# Side-chain replacements in a minibinder against an ArpU family regulator

The starting design is a helical minibinder of 64 residues. Its target is an ArpU family phage transcriptional regulator from Limosilactobacillus, possibly a single domain of it.

Target sequence: MGLFPEFNEKKTIQNVRKFFNNDKKYQRICRSAWMDGIKAQVNDVTGIHGSRKGNGSEKMMIYYAECARAKRAVEKAISACSIGSQDILNWHYVKQLTVAETKLHINHHLGHTTFTDADKMACLEFAEACDRVSMEMNCNLEILPLFLDFDDDDEKAGTNQEQNGNKTGTK

Starting design: SEADRIQRQALKVASWYARVGRKERDRGYLRLALQNYRALYEVAPPRRQRIVARKIAKVERLLQ

Co-folded model of the target and the binder:
């Protein structure tokens, strides 16, 4: 029987790791979210401040506020994960501890589960939770991307799908 | 375009939550899908708006 579309676990895990490790996007989001707190304090006391860039200041305030929302969404998503996954996400991905350092914090939670399997589960739980939370909060998807991946990496690559239905396309 | 790619992915994710919400009888997931369909409708081109509107109507009936 046909089922609901399943997401691609391998690509989903890759999306999460890219966000935290390869692109370091979460670090940039957090830095910009800190700027939102500073600007909110200044605006609350002084209102519009003429010593800063005029219309550029408004665009930067919007961007900083969107990053602050994205940061809150990531934090809520981590909190919605299982305790073991929260530990891996916080220590290994947010704090960037090595596998060995992370194990010092989480070994009693692993039981017979390998770190590799627990790590994959943490990424999958985060992807589901973060996509859900970011949608609940109307996050800017250009800042906080969706992590669940529905693209097929199946099929042989390297063929042109326009020509015939008999060959798989490359993309 | 990047915007089109983001919208297609957002539609797939929202539809996945709608399906999970229907199967599990989880009103929270159904409301999540509805919220995101409505957000998509605001920015989508007319062709996608038509698709999204039908999905909105379906979820609204499930939430009755």
């Amino acid at each position: 029987m046909g089922l609901f579309p399943e997401f691609n676990e391998k690509k989903t895990i890759q999306n999460v790791r890219k966000f935290f490790n390869n692109d370091k996007k979460y670090q940039r989001i957090c830095r910009s979210a800190w700027m939102d707190g500073i600007k909110a304090q200044v605006n609350d006391v002084t209102g519009i401040h003429g010593s800063r860039k005029g219309n550029g200041s408004e665009k930067m305030m919007i961007y900083y506020a969107e990053c602050a929302r994205a940061k809150r969404a990531v934090e809520k998503a981590i909190s919605a994960c299982s305790i073991g996954s929260q530990d891996i996400l916080n220590w290994h991905y947010v704090k960037q501890l090595t596998v060995a350092e992370t194990k010092l914090h989480i070994n009693h939670h692993l039981g017979h589960t390998t770190f590799t399997d627990a790590d994959k589960m943490a990424c999958l739980e985060f992807a589901e939770a973060c996509d859900r939370v970011s949608m609940e909060m109307n996050c800017n998807l250009e800042i906080l991307p969706l992590f669940l991946d529905f693209d097929d990496d199946d099929e042989k690559a390297g063929t042109n799908q326009e020509q015939n239905g008999n060959k798989t396309g490359t993309k | 375009s990047e915007a089109d790619r983001i919208q297609r992915q957002a539609l797939k994710v929202a539809s996945w939550y709608a399906r999970v919400g229907r199967k599990e009888r989880d009103r929270g997931y159904l409301r999540l899908a509805l919220q995101n369909y409505r957000a998509l409708y605001e920015v989508a081109p007319p062709r996608r708006q038509r698709i999204v509107a039908r999905k909105i109507a379906k979820v609204e009936r499930l939430l009755q």

All structures here are computed, and so is each change's effect on binding; nothing is measured.

The binder's first helix lays Ile6, Val13 and Trp16 across a hydrophobic surface that includes target Met135, Leu141, Leu146, Leu148 and Phe150. Binder Tyr17, along with Tyr29 and Leu32 from helix 2, meets the helical stretch of the target from Glu128 to Glu136. Every replacement below is in the binder and is compared with the best design so far.

## Gln9→Leu and Ala39→Ser

Gln9, in helix 1, rests against target Leu146 and hydrogen-bonds to the Leu148 backbone. Ala39, in helix 2, has no lasting contact. The pair is predicted to impair binding greatly, and the binder cannot be placed reliably. Leucine cannot make glutamine's hydrogen bond, which may contribute.

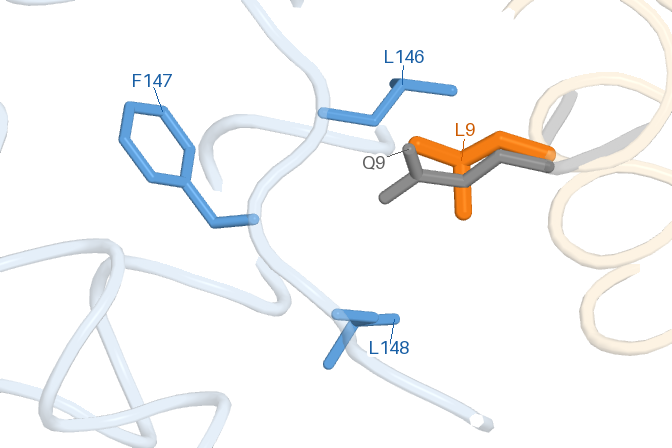
Gln9→Leu overlaid on the earlier pose, with the old side chain gray, the new one orange, and target Leu146, Phe147 and Leu148 blue. The close-ups each come from a single predicted structure, whose polar contacts are dashed; the description keeps to bonds found in a majority of the models.

## Lys12→Tyr and Arg19→Thr

In helix 1, Lys12 lies against target Phe150 and Arg19 against target Pro5. Predicted binding is impaired. No dependable pose emerges, though losing positive charge could matter beside the target's acidic loops.

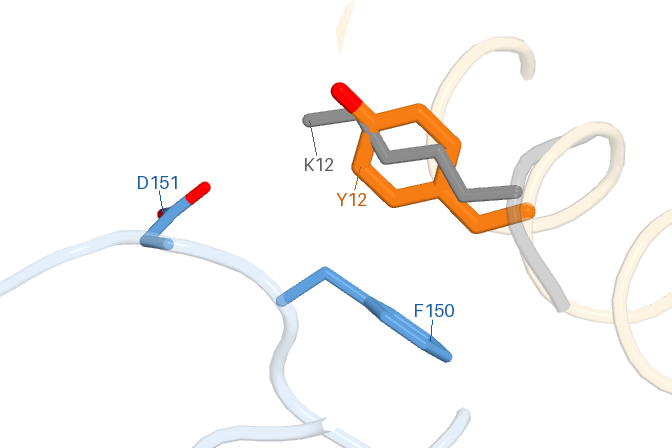
Lys12→Tyr overlaid on the earlier pose, near target Phe150 and Asp151.

## Ala10→Ile and Leu32→Phe

Ala10, in helix 1, grazes target Met135, Leu141 and Leu146, while Leu32 sits against target Arg132, Met135 and Glu136. This design is predicted to impair binding severely. Its placement is uncertain, so crowding by the phenylalanine ring is only a guess.

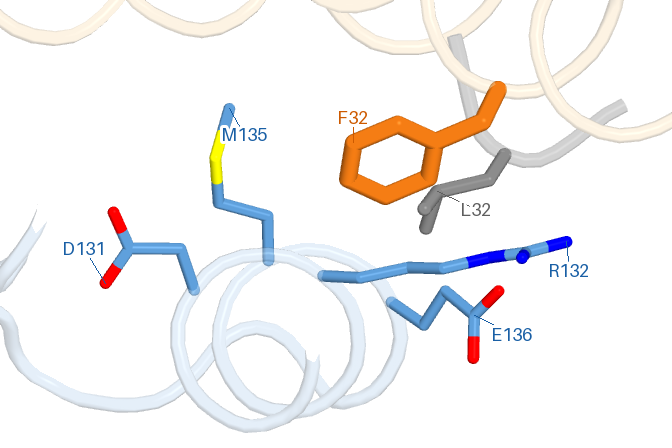
Leu32→Phe beside target Asp131, Arg132, Met135 and Glu136.

## Ala39→Arg and Arg61→Ala

Neither Ala39 nor Arg61, in helix 3, touches the target consistently. Replacing them is predicted to improve binding greatly, and both changes are carried forward.

Arg39 reaches target Asn138, while Ala61 stays off the interface. The binder shifts, bringing Val13 against target Asp131 and Tyr17 against target Met135, and Tyr29 loses its hydrogen bond to target Glu128. Arginine's long reach probably extends the interface, although its effect is not isolated.

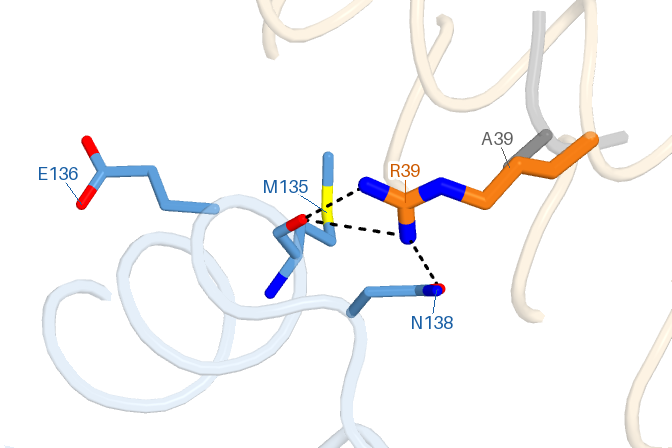
Ala39→Arg with target Met135, Glu136 and Asn138.

## Tyr17→Gln and Arg39→Leu

Tyr17 hydrogen-bonds to target Glu128 and contacts Arg132, Met135 and Leu148; Arg39 meets target Asn138. The prediction is a large impairment of binding, with no trustworthy pose. Losing the aromatic ring, the long polar arginine or both could be responsible.

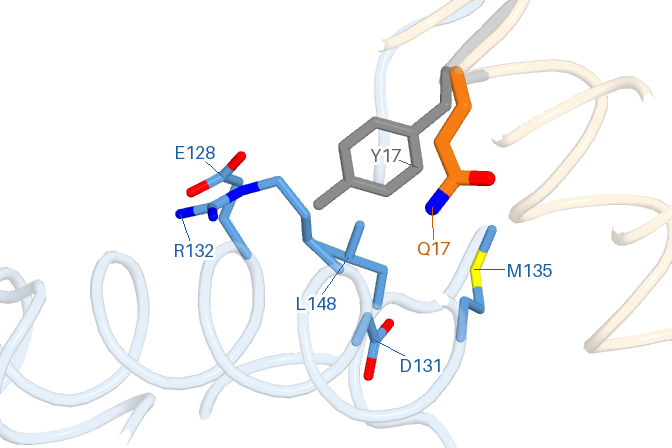
Tyr17→Gln overlaid on the earlier pose, among target Glu128, Arg132, Met135 and Leu148.

## Lys12→Trp and Trp16→Leu

Lys12 touches target Phe150 and forms a salt bridge with Asp152. Trp16 nestles among target Phe7, Glu128, Leu148 and Phe150. Together the replacements are predicted to impair binding sharply. The pose is unresolved, but leucine may underfill an aromatic site, and tryptophan cannot form a salt bridge.

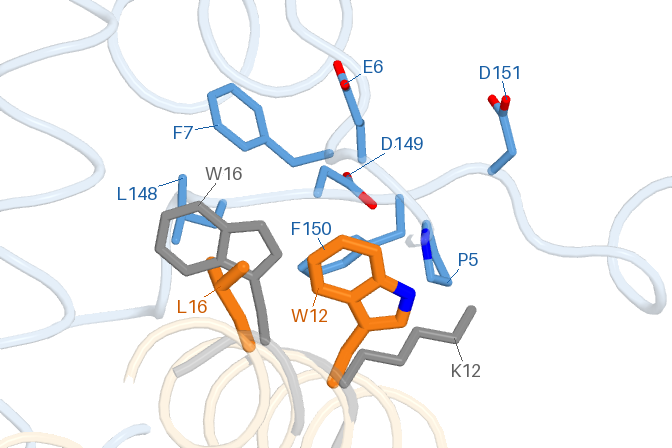
Trp16→Leu and Lys12→Trp overlaid on the earlier pose, near target Phe7, Leu148 and Phe150.

## Gln9→Phe and Arg19→Met

Gln9 hydrogen-bonds to the backbone of target Leu146 and Leu148, and Arg19 touches target Pro5. Modelled binding is greatly impaired. The binder sits differently, with Phe9 against target Glu142 and Met19 against target Phe150. As with leucine at position 9, losing the backbone hydrogen bonds may free the helix from its place.

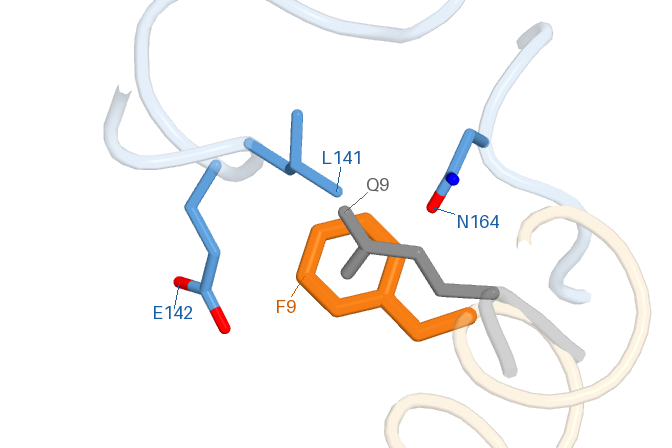
Gln9→Phe near target Leu141, Glu142 and Asn164, with the old binder overlaid on the new pose.

## Arg8→Lys and Tyr17→Phe

Arg8, in helix 1, forms salt bridges with target Asp152 and Glu155. Tyr17 hydrogen-bonds to both the side chain and backbone of target Glu128. This pair is predicted to improve binding and joins the best design so far.

Lys8 holds no steady contact, while Phe17 lies against target Asp131, Arg132 and Met135. Binder Lys12 gains a salt bridge to target Asp151, and Arg19 leaves target Pro5. The ring at position 17 seems to matter more than its hydroxyl, whose hydrogen bonds may not repay the cost of shedding water. Either replacement could supply the gain.

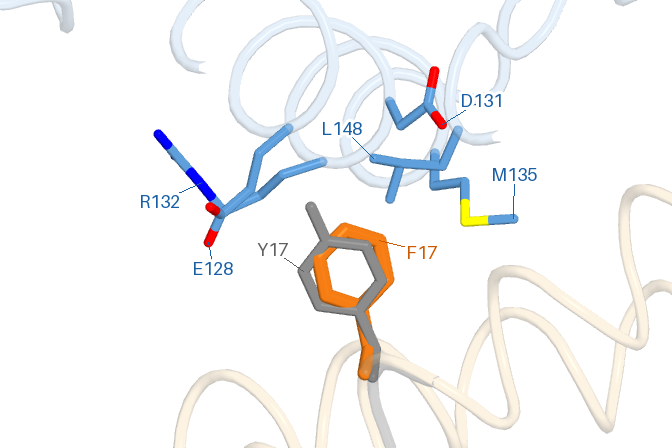
Tyr17→Phe among target Glu128, Asp131, Arg132 and Met135.

## Tyr29→Asp and Leu32→Lys

In the best design so far, Tyr29 again hydrogen-bonds to target Glu128 and touches Arg132, and Leu32 covers target Met135. The changes are predicted to impair binding heavily. Asp29 forms a salt bridge with target Arg132, but Lys32 loses the Met135 contact. Putting charge where leucine covered a hydrophobic side chain probably costs more than the bridge returns.

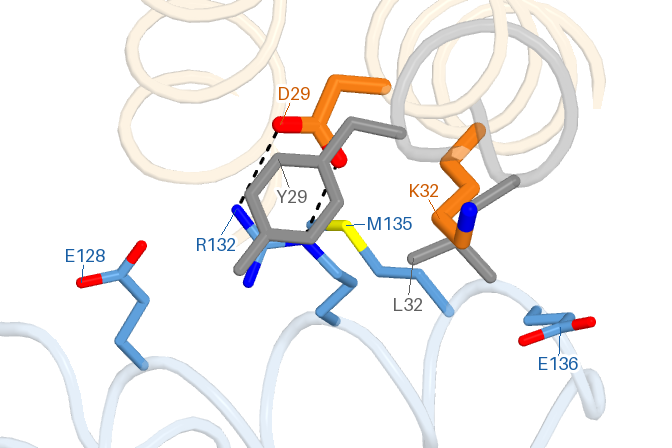
Leu32→Lys and Tyr29→Asp with target Glu128, Arg132, Met135 and Glu136.

## Ala10→Asp and Arg22→Trp

Ala10 brushes the hydrophobic patch around target Leu141, while Arg22, farther along helix 1, has no regular partner. A large impairment of binding is predicted. The binder adopts another pose, with Trp22 on target Phe4 and Asp10 out of contact. That patch likely disfavors a carboxylate.

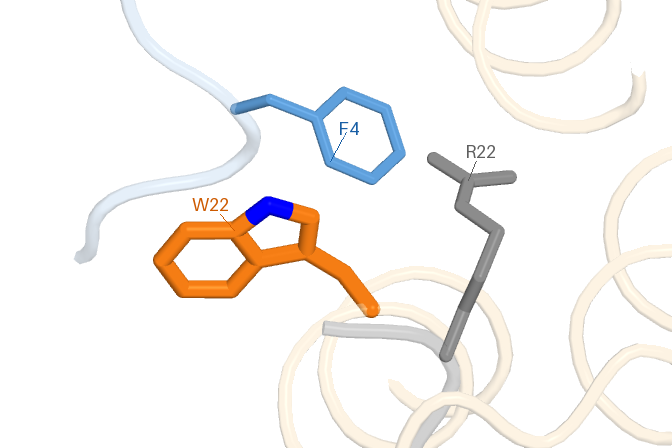
Arg22→Trp beside target Phe4.

## Arg19→Ile and Leu32→Lys

Arg19 now rests on target Phe4, and Leu32 on target Arg132, Met135 and Glu136. This design is expected to impair binding greatly. In its altered pose, Ile19 meets target Phe150 and Lys32 leaves the interface. Both designs containing Lys32 fare badly, which casts suspicion on it without isolating it.

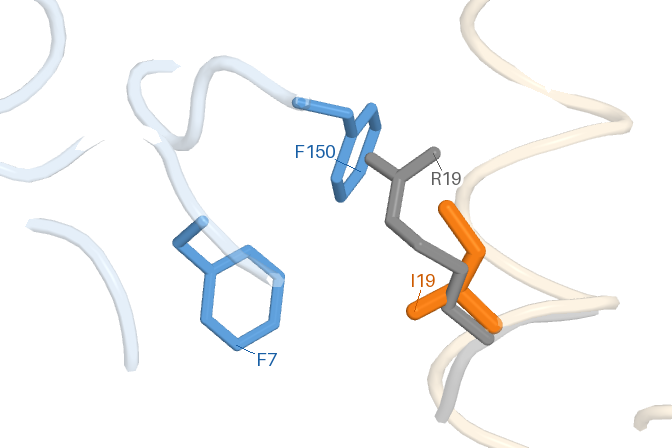
Arg19→Ile near target Phe7 and Phe150, with the old binder overlaid on the new pose.

## Val13→Ile and Arg19→Met

Val13 is tucked among target Asp131, Met135, Leu146 and Leu148, while Arg19 touches target Phe4. Computed binding is strongly impaired. Ile13 keeps valine's neighbors and adds target Phe150, Met19 stays on target Phe4, and binder Ile6 loses target Glu142. These modest contact changes do not explain so large a drop.

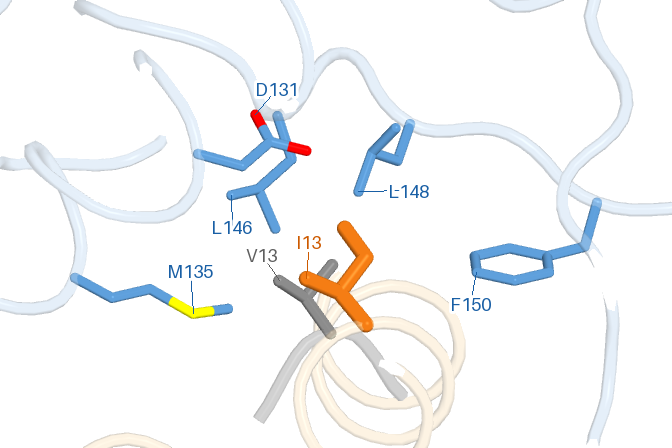
Val13→Ile among target Asp131, Met135, Leu146, Leu148 and Phe150.

## Ala10→Trp and Asn36→Met

Ala10 only skims target Met135, Leu141 and Leu146, and Asn36, in helix 2, touches the same methionine. Binding is predicted to stay about the same, so neither replacement is kept.

Trp10 settles onto that patch and Met36 retains target Met135, but binder Val13, Phe17 and Leu32 all lose the methionine. Position 10 apparently accepts bulk here, with new contacts displacing old ones.

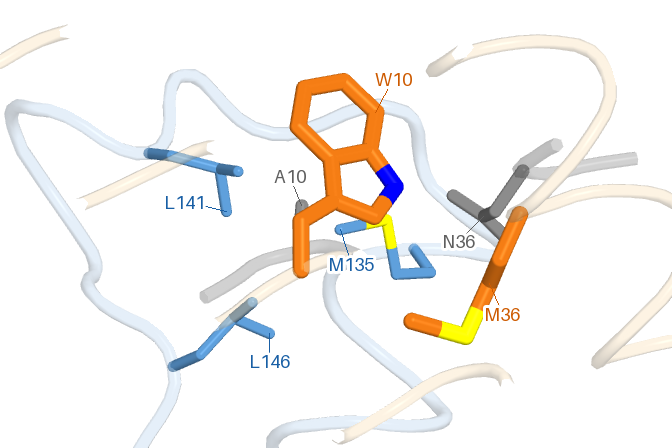
Ala10→Trp and Asn36→Met with target Met135, Leu141 and Leu146.

## Lys23→Gln and Tyr29→Val

Lys23, in helix 1, has no persistent contact at this stage, whereas Tyr29 engages target Glu128 and Arg132. Predicted binding is essentially unchanged, and the best design so far stands. Neither new residue holds on to the target, suggesting that Tyr29 is dispensable and that its removal alone does not explain the Asp29 design.

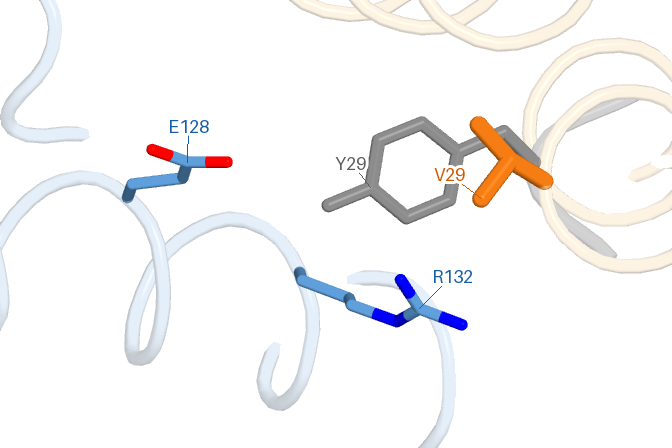
Tyr29→Val near target Glu128 and Arg132.

## Lys12→Arg and Asn36→His

Lys12 lies on target Phe150 and pairs with Asp151, while Asn36 touches target Met135. These replacements are predicted to impair binding. Both keep their packing partners, but Arg12 trades the salt bridge for a hydrogen bond to the target Asp151 backbone. That trade, or the bulkier histidine, may outweigh the added contacts of Trp16 with target Pro5 and Phe17 with target Leu148.

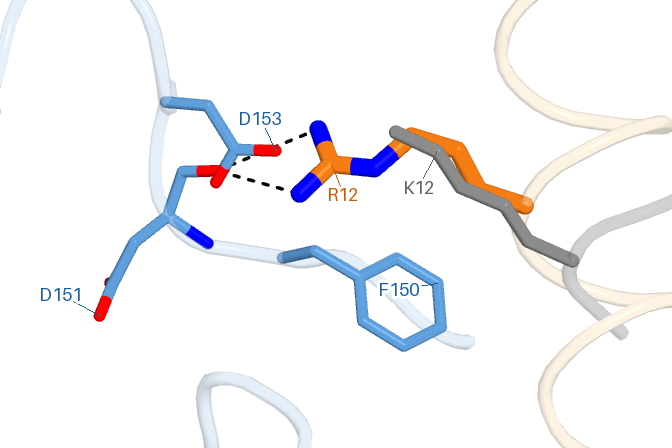
Lys12→Arg with target Phe150, Asp151 and Asp153.

## Trp16→Tyr and Val52→Ile

Trp16 contacts target Phe7, Glu128, Leu148 and Phe150; Val52, in helix 3, has no stable target contact. The design is predicted to improve binding, and both replacements are kept.

Tyr16 preserves those contacts, reaches target Glu6 and hydrogen-bonds to Glu128. Ile52 remains off the interface, and Lys12 loses its salt bridge to target Asp151. Unlike leucine, tyrosine offers both a ring and a hydrogen-bond donor, a plausible source of the gain, though Ile52 could help indirectly.

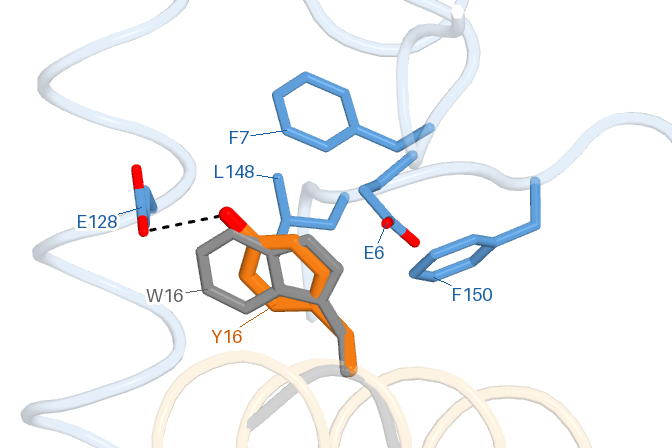
Trp16→Tyr among target Glu6, Phe7, Glu128, Leu148 and Phe150, with the old binder overlaid on the new pose.

## The resulting design and what the target wants

The best design overall carries Arg8→Lys, Trp16→Tyr, Tyr17→Phe, Ala39→Arg, Val52→Ile and Arg61→Ala. It is predicted to bind far better than the start, with a confidently modelled interface.

Final sequence: SEADRIQKQALKVASYFARVGRKERDRGYLRLALQNYRRLYEVAPPRRQRIIARKIAKVEALLQ

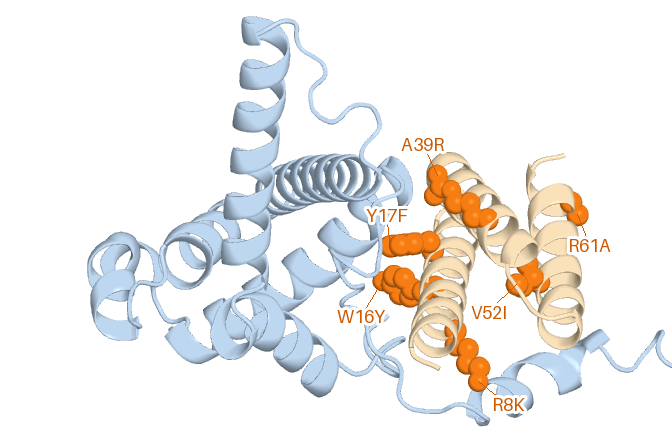
The whole final complex, with the target pale blue, the binder pale orange, and side chains that differ from the start as orange spheres.

Because the replacements come in pairs, preferences at single positions are inferences. The predictions favor an interface carried by binder helix 1. Gln9 supplies an amide for the backbone of target Leu146 and Leu148, Lys12 lies along target Phe150, and a compact Val13 fills the hydrophobic center. Positions 16 and 17 favor aromatic rings, with tyrosine bonding to target Glu128 and phenylalanine lying against target Arg132 and Met135. In helix 2, the favored residues are a hydrophobic Leu32 over target Met135 and a long, polar Arg39, which in the final model hydrogen-bonds to target Asn138 and the Met135 backbone.

The predictions argue against hydrophobic residues at binder position 9, charge at 10 or 32, extra bulk at 13 or 32, and loss of either aromatic ring. Every design replacing Lys12 or Arg19 also fares worse, whereas positions 23 and 29 appear more forgiving.